# Changes to an antibody Fv against the flagellar protein FliL

The surface covered by this Fv on FliL, a flagellar protein from Vibrionales, consisted of a largely charged helix, neighbouring strands and part of the N-terminal region.

Target sequence: MYKRYISTLIFALSLFASNLSLAEDKPAESQLAYFTLEPDLTTNFHTNGKKLGYIKVRIDIMVMNPQDLAIVEHHQPLIRDAVIELLGKQSEDTIKSLSGREDLRKTLVHKINEILLPETGKTVIADLLFTKYLYQ

Starting Fv: VH: QITLKESGPTLVKPTQTLTLTCTVSGFSLTDYYMHWIRQPPGKALEWLGVIWHNGGADYNAAFMSRLTITKDNSKNQVVLTMNNMDPVDTATYYCARGITLLGLFLYWGQGTLVTVSS VL: DIQMTQSPSSLSASVGDRVTITCKASQDIDIDLAWYQQKPGKAPKLLIYDASNRETGVPDRFSGSGYGTDFTFTISSLQPEDIATYFCQQIFQRPPTFGQGTKLEIK

Modelled complex:
Amino acid sequence: MYKRYISTLIFALSLFASNLSLAEDKPAESQLAYFTLEPDLTTNFHTNGKKLGYIKVRIDIMVMNPQDLAIVEHHQPLIRDAVIELLGKQSEDTIKSLSGREDLRKTLVHKINEILLPETGKTVIADLLFTKYLYQ
Amino acid sequence: QITLKESGPTLVKPTQTLTLTCTVSGFSLTDYYMHWIRQPPGKALEWLGVIWHNGGADYNAAFMSRLTITKDNSKNQVVLTMNNMDPVDTATYYCARGITLLGLFLYWGQGTLVTVSS
Amino acid sequence: DIQMTQSPSSLSASVGDRVTITCKASQDIDIDLAWYQQKPGKAPKLLIYDASNRETGVPDRFSGSGYGTDFTFTISSLQPEDIATYFCQQIFQRPPTFGQGTKLEIK
Repeated sequence: MYKRYISTLIFALSLFASNLSLAEDKPAESQLAYFTLEPDLTTNFHTNGKKLGYIKVRIDIMVMNPQDLAIVEHHQPLIRDAVIELLGKQSEDTIKSLSGREDLRKTLVHKINEILLPETGKTVIADLLFTKYLYQ
Repeated sequence: QITLKESGPTLVKPTQTLTLTCTVSGFSLTDYYMHWIRQPPGKALEWLGVIWHNGGADYNAAFMSRLTITKDNSKNQVVLTMNNMDPVDTATYYCARGITLLGLFLYWGQGTLVTVSS
Repeated sequence: DIQMTQSPSSLSASVGDRVTITCKASQDIDIDLAWYQQKPGKAPKLLIYDASNRETGVPDRFSGSGYGTDFTFTISSLQPEDIATYFCQQIFQRPPTFGQGTKLEIK
């Protein structure tokens, strides 16, 4: 599960959070802060045949700054709606390919930041990660 | 056409610093995760670390004390720096583009063998 | 770190044979497992992801299955061009780790 991939500004790693020229000797842990959208998102997509496809995703939202986790938590309904809307518009070929998954990730980051900009005055989302991506 | 190519020294003496450059074409480094992986002769692959689109980096804890990954988006280059090389670090070094921060590597460089010996 | 243990370490089979390789994780990794093919002197090639999904362009004779700790990779009818080393990778948690590989040869 991708969220077990955790990197934070927990304690003694504060020397990696700034441009501290004297203390920038490695190793540096990536300063990743994320919010997991729960429950998992499930929706249908149109297949090339007459049957509807089914996709289930688990999503971690990565933020520019750890203090922005609260913004993501507060705006979960908007974020979830954006994900469901985008997935529902996708072709079967896009849903079922790794390159399509990459494109979906990039498109969602852009779309969510557009939605949040009027609410927050800033770019909040650094990345969106599919930690579960199951389809039938 | 997507390509990745590792370049740098093929022979390094113990205690020296290794610097390898991965030069990419066909995509923007601002949009993708770039990884370094190595393969000692006859052994399993070892993941070294990843750098993602905003320049944040994450490392295998086994190497993080001597490992730095950086990038230059304008030059299409990802750079691996590994300090204090030892003969056990002899391996083929690969850069790769991953689907995730942990893996699924669709695109790999050809690899470069780095030998560490006195 | 999660250890990935493959069996067997090497295998000889005839063209047309069904070949099975297993990969065992030291802890539950759900379906976060990939299979790669590596020919001598070449970079690895992704064949299977999410335990059972074939990557685009990978022949139907390659398949994967499993969940949790026990995973299987199968070549339903071995072809001469399938001579390679095959290995699994877990992407469940950092650091992603690889199996030691199974060297496949034709009798």

All structures and effects on binding were computed from predictions of the interface, and none was measured. Binder residues carry HC (heavy chain) or LC (light chain), and unprefixed residues belong to the target. Numbering is sequential along each chain and follows no antibody scheme.

The starting Fv was the first lead. HC R97 and LC D50 formed salt bridges with E102 and R101 respectively, while HC I99, HC L106 and LC Y49 gathered around L98.

Trial 1. HC Y33H/LC N53F replaced a CDR-H1 tyrosine that lay against R105 and hydrogen-bonded to D127, and an asparagine that grazed Y135. When the pair was introduced, predicted binding was greatly weakened. No reliable pose emerged. The shorter histidine may have failed to reach D127, though either change could have been responsible.

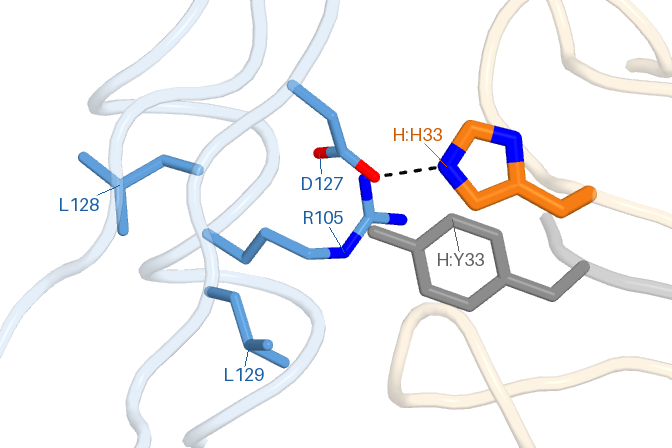
HC Y33H, with the old side chain in gray, the new one in orange and target R105, D127 and L129 in blue. Only one of the repeated predictions is pictured each time, with dashes for its possible hydrogen bonds; a bond that most other predictions lack is treated as absent in the text.

Trial 2. The change HC L102I/LC D50Y altered a CDR-H3 leucine without stable contacts and the CDR-L2 aspartate paired with R101. The predicted outcome was a steep decline, and the Fv could not be placed with confidence. Tyrosine lacks the negative charge that complements arginine, so losing the salt bridge was a plausible cause.

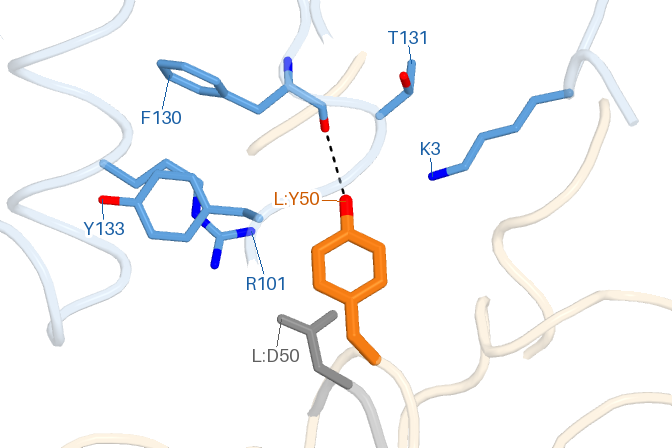
LC D50Y with target R101, F130 and Y133.

Trial 3. HC T100W/HC L102Y was tried at two CDR-H3 positions with no lasting hold on the target, and modelled binding dropped sharply. The pose was too uncertain to assign contacts, but two large rings may have crowded the loop or changed its shape.

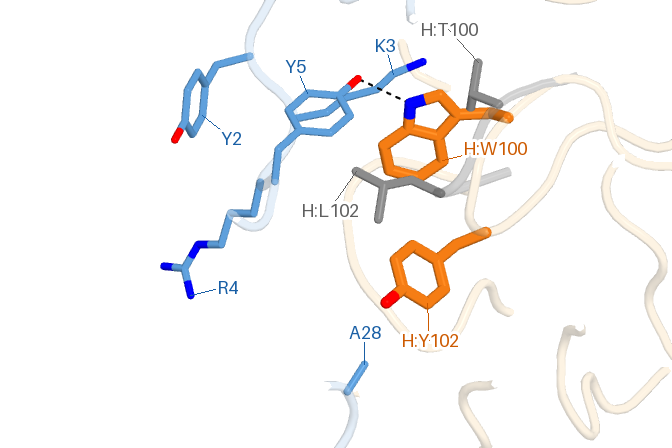
HC T100W/HC L102Y with target Y2, K3, R4 and Y5.

Trial 4. HC T100R/LC R94N added a charge to CDR-H3 and removed one from CDR-L3, at sites without consistent target contact. When it entered the current lead, predicted binding was much weaker. There was no dependable pose, and the earlier contacts did not explain the loss.

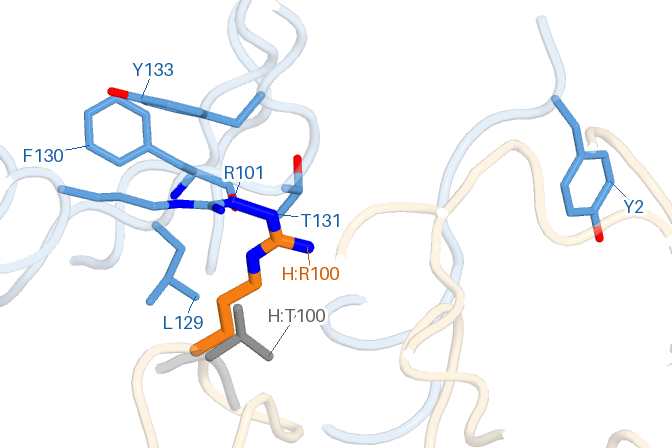
HC T100R with target R101, L129 and F130.

Trial 5. The change HC W52Y/LC D32S replaced a CDR-H2 tryptophan resting on target L32 and a CDR-L1 aspartate brushing R4. The computed outcome was a decline. The tyrosine kept L32 and added M62, while the serine found no stable partner. The Fv shifted and HC L106 left L98, a loss of hydrophobic packing that may have outweighed the gain.

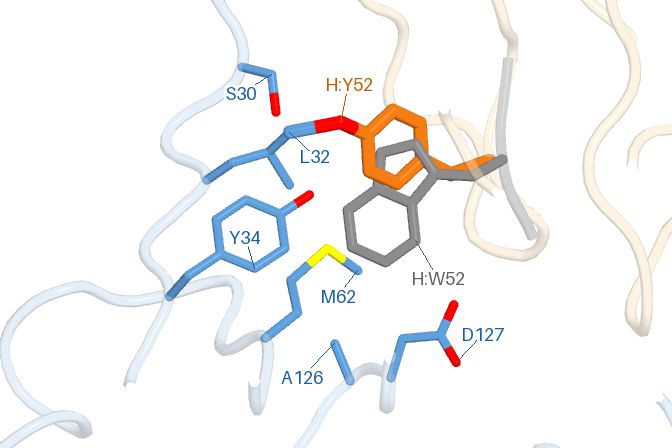
HC W52Y with target L32, M62 and D127.

Trial 6. LC I91K/LC F92P was tried in CDR-L3, where only the phenylalanine had a regular partner, R4. Modelled binding dropped. The pose moved, and neither new residue engaged the target. A new charge beside a backbone-restricting proline may have disturbed the loop.

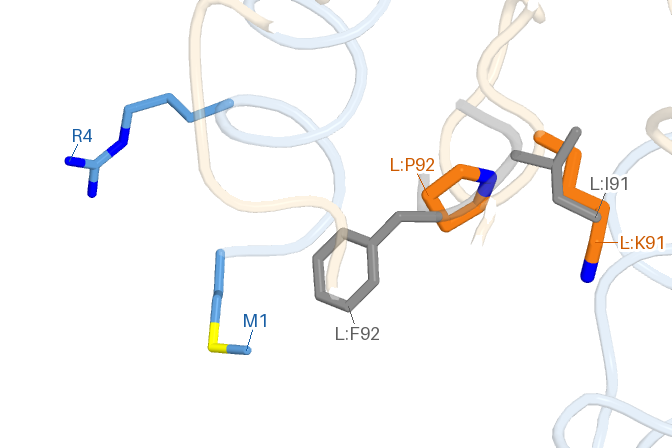
LC I91K/LC F92P with target M1 and R4.

Trial 7. HC I99V/LC F92N shortened the CDR-H3 isoleucine lying against L98 and E102 and removed the ring on R4. When both were introduced, predicted binding improved, and this design became the current lead. Valine kept both helix contacts, asparagine made no firm contact, and in the shifted pose HC H53 gained a hydrogen bond to D127. A smaller branched side chain may have let the Fv settle better on the helix, but neither change was tested alone.

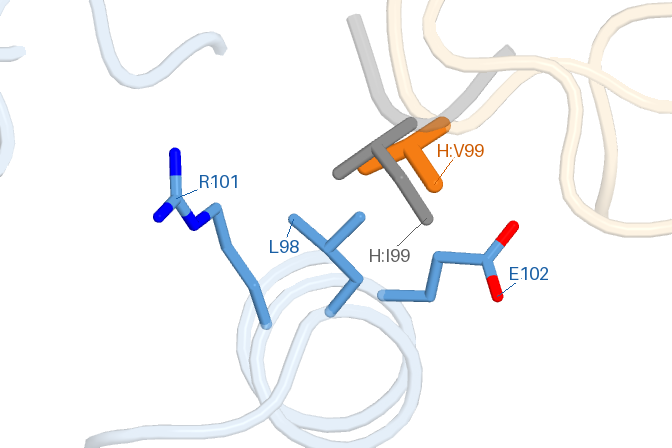
HC I99V with target L98, R101 and E102.

Trial 8. The change HC L101P/HC L104I replaced CDR-H3 leucines that touched L129 and L98 respectively. The predicted outcome was an improvement, and both were carried forward. Isoleucine stayed on L98, while proline held L129 and also reached Y5. As the pose adjusted, HC T100 met Y5 and HC W52 met D127. Proline stiffens loops and packs well against aromatic rings, which may have helped, although the isoleucine could also have contributed.

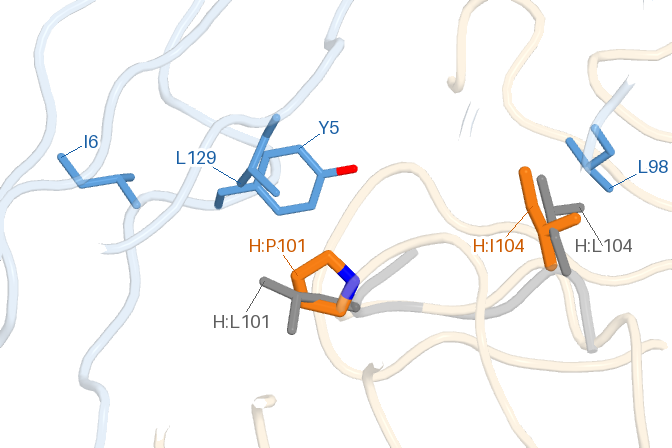
HC L101P/HC L104I with target Y5, L98 and L129.

Trial 9. HC V99P/LC N53T was tried, replacing the valine on L98 and E102 and a CDR-L2 asparagine that skimmed R101 and Y135. Modelled binding fell steeply, leaving no trustworthy pose. Proline has no backbone NH and may have distorted CDR-H3 where it met the helix, though the threonine's share was unknown.

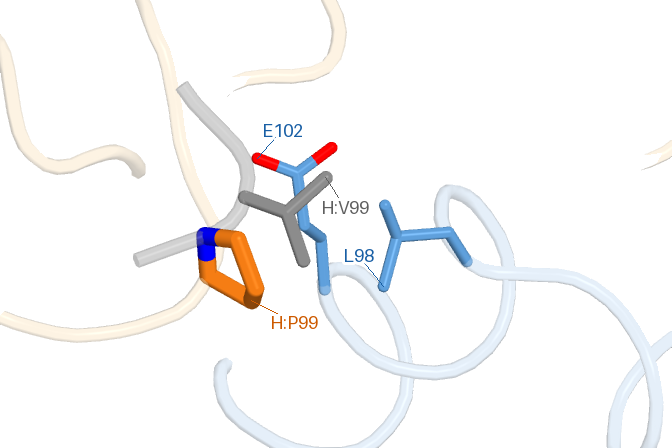
HC V99P with target L98 and E102.

Trial 10. HC P101N/LC N92Y exchanged the proline on Y5 and L129 and an asparagine in slight contact with R4. When it was introduced, predicted binding weakened. HC N101 kept only L129, and LC Y92 had no steady partner. The Fv moved, bringing LC I31 onto L134 but taking HC T100 and HC L102 off Y5 and HC W52 off D127. The lost packing around Y5 was a likely cost.

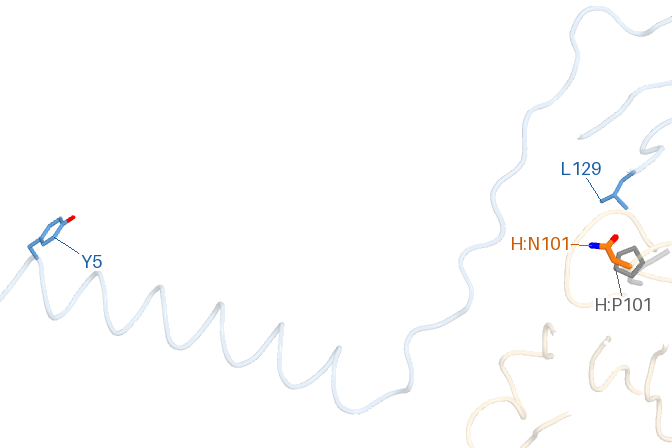
HC P101N with target Y5 and L129.

Trial 11. The change HC N54D/LC N53Q altered an unengaged CDR-H2 asparagine and the one at the edge of R101 and Y135. The computed outcome was a decline. Aspartate reached target L32, glutamine hydrogen-bonded to Y135, and HC Y33 traded R105 for L129. The shift also parted HC W52 from D127 and HC T100 from Y5, so the new contacts apparently displaced more useful ones.

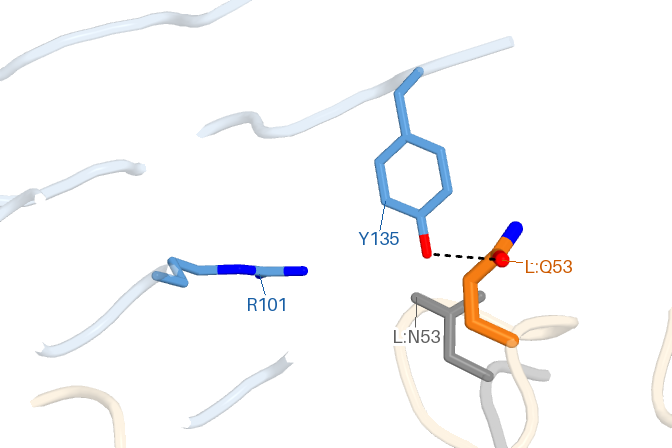
LC N53Q with target R101 and Y135.

Trial 12. HC P101M/LC E55M was tried in place of the proline against Y5 and L129 and a CDR-L2 glutamate that just reached L98. Modelled binding dropped heavily, with no well-defined pose. Flexible methionine may not have supported the loop's shape, but leucine had been tolerated there, so the LC change may also have mattered.

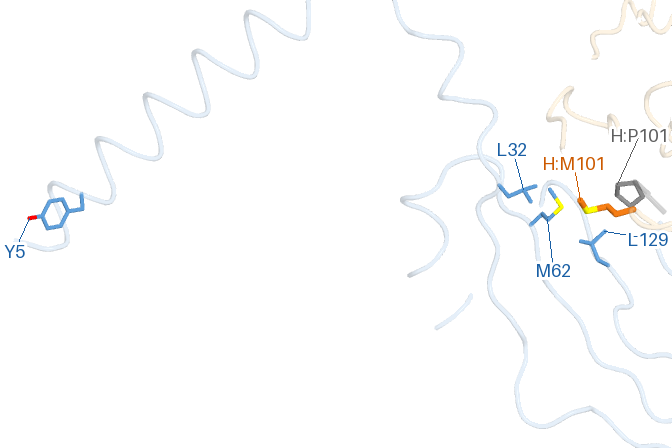
HC P101M with target Y5, L32, M62 and L129.

Trial 13. HC Y32R/HC A57N replaced a CDR-H1 tyrosine that lay on E102 and hydrogen-bonded to K106, and a CDR-H2 alanine that grazed A12. When the pair entered the current lead, predicted binding was weakened. Arginine formed salt bridges with E102 and D103 but sat close to the positive K106. Asparagine made no lasting contact, and HC P101 lost Y5. Repulsion and lost ring packing may have outweighed the new bridges.

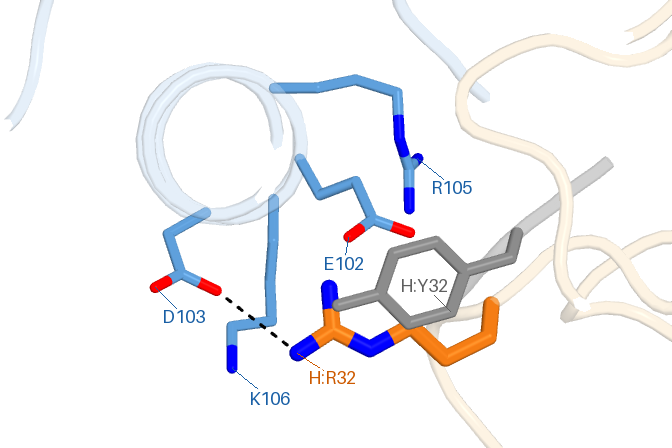
HC Y32R with target E102, D103 and K106.

Trial 14. The change HC A57G/HC D58P affected the alanine near A12 and the adjacent aspartate resting on L9. The predicted outcome was a large decline. Proline still touched L9, glycine had no partner, and HC W52 lost D127 as the pose moved. These differences hardly explained so large a drop, and an altered CDR-H2 backbone was one possibility.

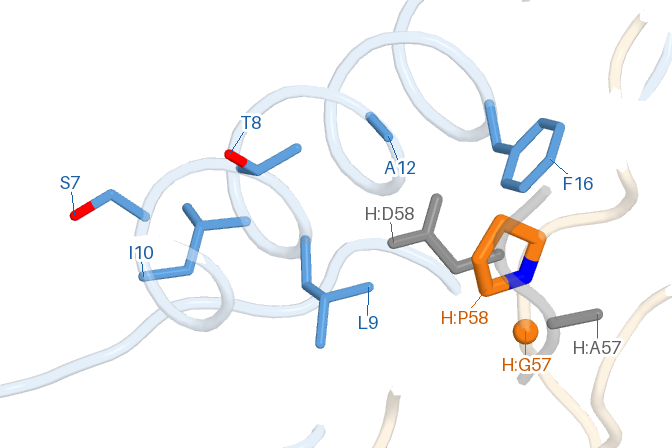
HC A57G/HC D58P with target S7, L9 and A12.

Trial 15. HC A57T/HC V99N was tried at the same alanine and at the valine against L98 and E102. Modelled binding fell sharply, and no pose was convincing. Asparagine is close to valine in size but polar, so it probably suited L98 poorly. However, every trial that altered HC A57 had also fared worse.

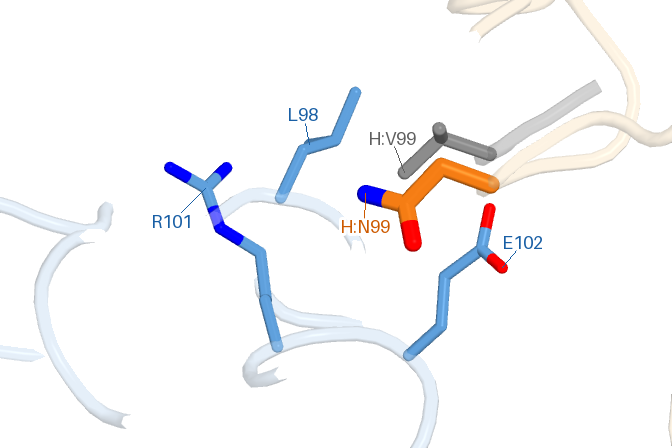
HC V99N with target L98, R101 and E102.

Trial 16. LC D32W/LC N92E replaced an aspartate by then without steady contact and the asparagine brushing R4. When it was introduced, predicted binding weakened. Tryptophan lay against T131 and K132, glutamate hydrogen-bonded to the M1 backbone, and HC Y33 gained packing on D127. The shift drew HC T100 off Y5, which may have cost more than these additions supplied.

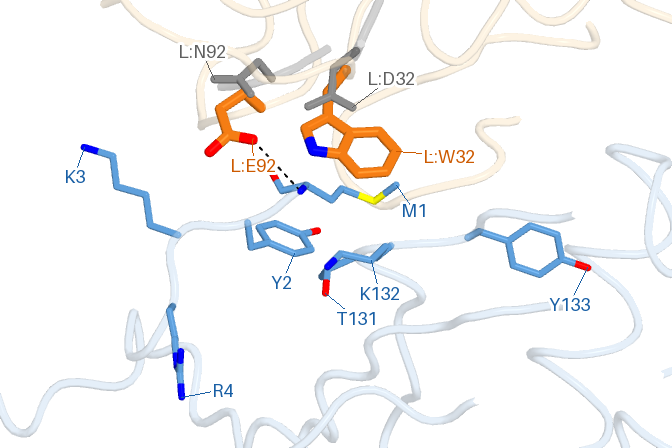
LC D32W/LC N92E with target M1, R4, T131 and K132.

Trial 17. The change HC L102G/LC N92F removed a leucine side chain lying on Y5 and restored phenylalanine in place of the asparagine near R4. The computed outcome was a decline. Phenylalanine only grazed R4, glycine made no stable contact, and HC T100 and HC P101 both left Y5 in the altered pose. Glycine probably removed packing and loosened the loop.

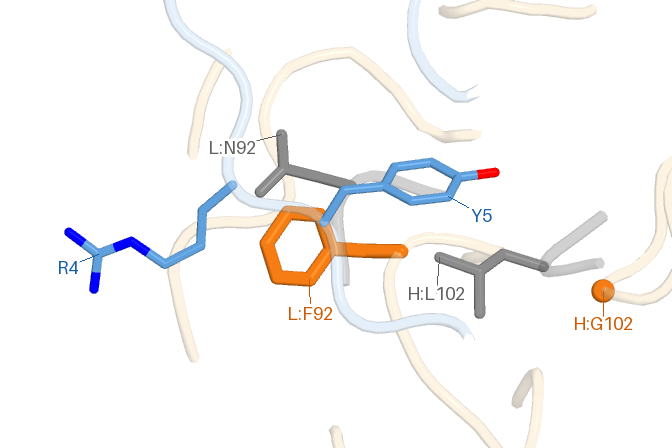
HC L102G/LC N92F with target R4 and Y5.

The best design overall came from trial 8 and carried HC I99V/HC L101P/HC L104I/LC F92N. It was predicted to bind far better than the starting Fv, with a confidently modelled interface.

Final Fv: VH: QITLKESGPTLVKPTQTLTLTCTVSGFSLTDYYMHWIRQPPGKALEWLGVIWHNGGADYNAAFMSRLTITKDNSKNQVVLTMNNMDPVDTATYYCARGVTPLGIFLYWGQGTLVTVSS VL: DIQMTQSPSSLSASVGDRVTITCKASQDIDIDLAWYQQKPGKAPKLLIYDASNRETGVPDRFSGSGYGTDFTFTISSLQPEDIATYFCQQINQRPPTFGQGTKLEIK

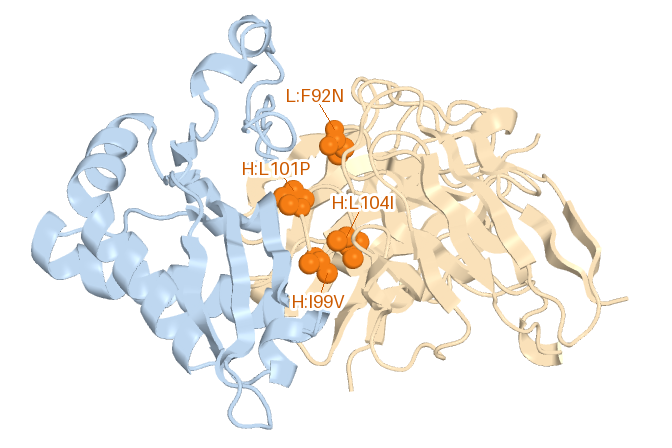
The final complex, with FliL in pale blue, the Fv in pale orange and side chains that differ from the start as orange spheres.

## What the predictions favored

The predictions favored hydrophobic cover for L98 from HC V99, HC I104, HC L106 and LC Y49, with a small, branched, nonpolar side chain at HC 99. Around this patch, the best design matched the helix's charges, with HC R97 on E102 and LC D50 on R101. Where E102 and K106 lay together, the neutral ring of HC Y32 appeared preferable to arginine.

Beside the helix, aromatic side chains at HC 33, HC 52 and HC 53 surrounded D127, with the tyrosine and histidine supplying hydrogen bonds. HC T100, HC P101 and HC L102 packed around Y5, and the compact proline also covered L129.

Because changes came in pairs, single-position preferences remained inferences. The predictions disfavored designs with proline or asparagine at HC 99, glycine or proline at HC 57 and HC 58 respectively, or replacements for HC Y33 or LC D50. They also disfavored extra contacts at the rim when these came with looser packing between CDR-H3 and Y5.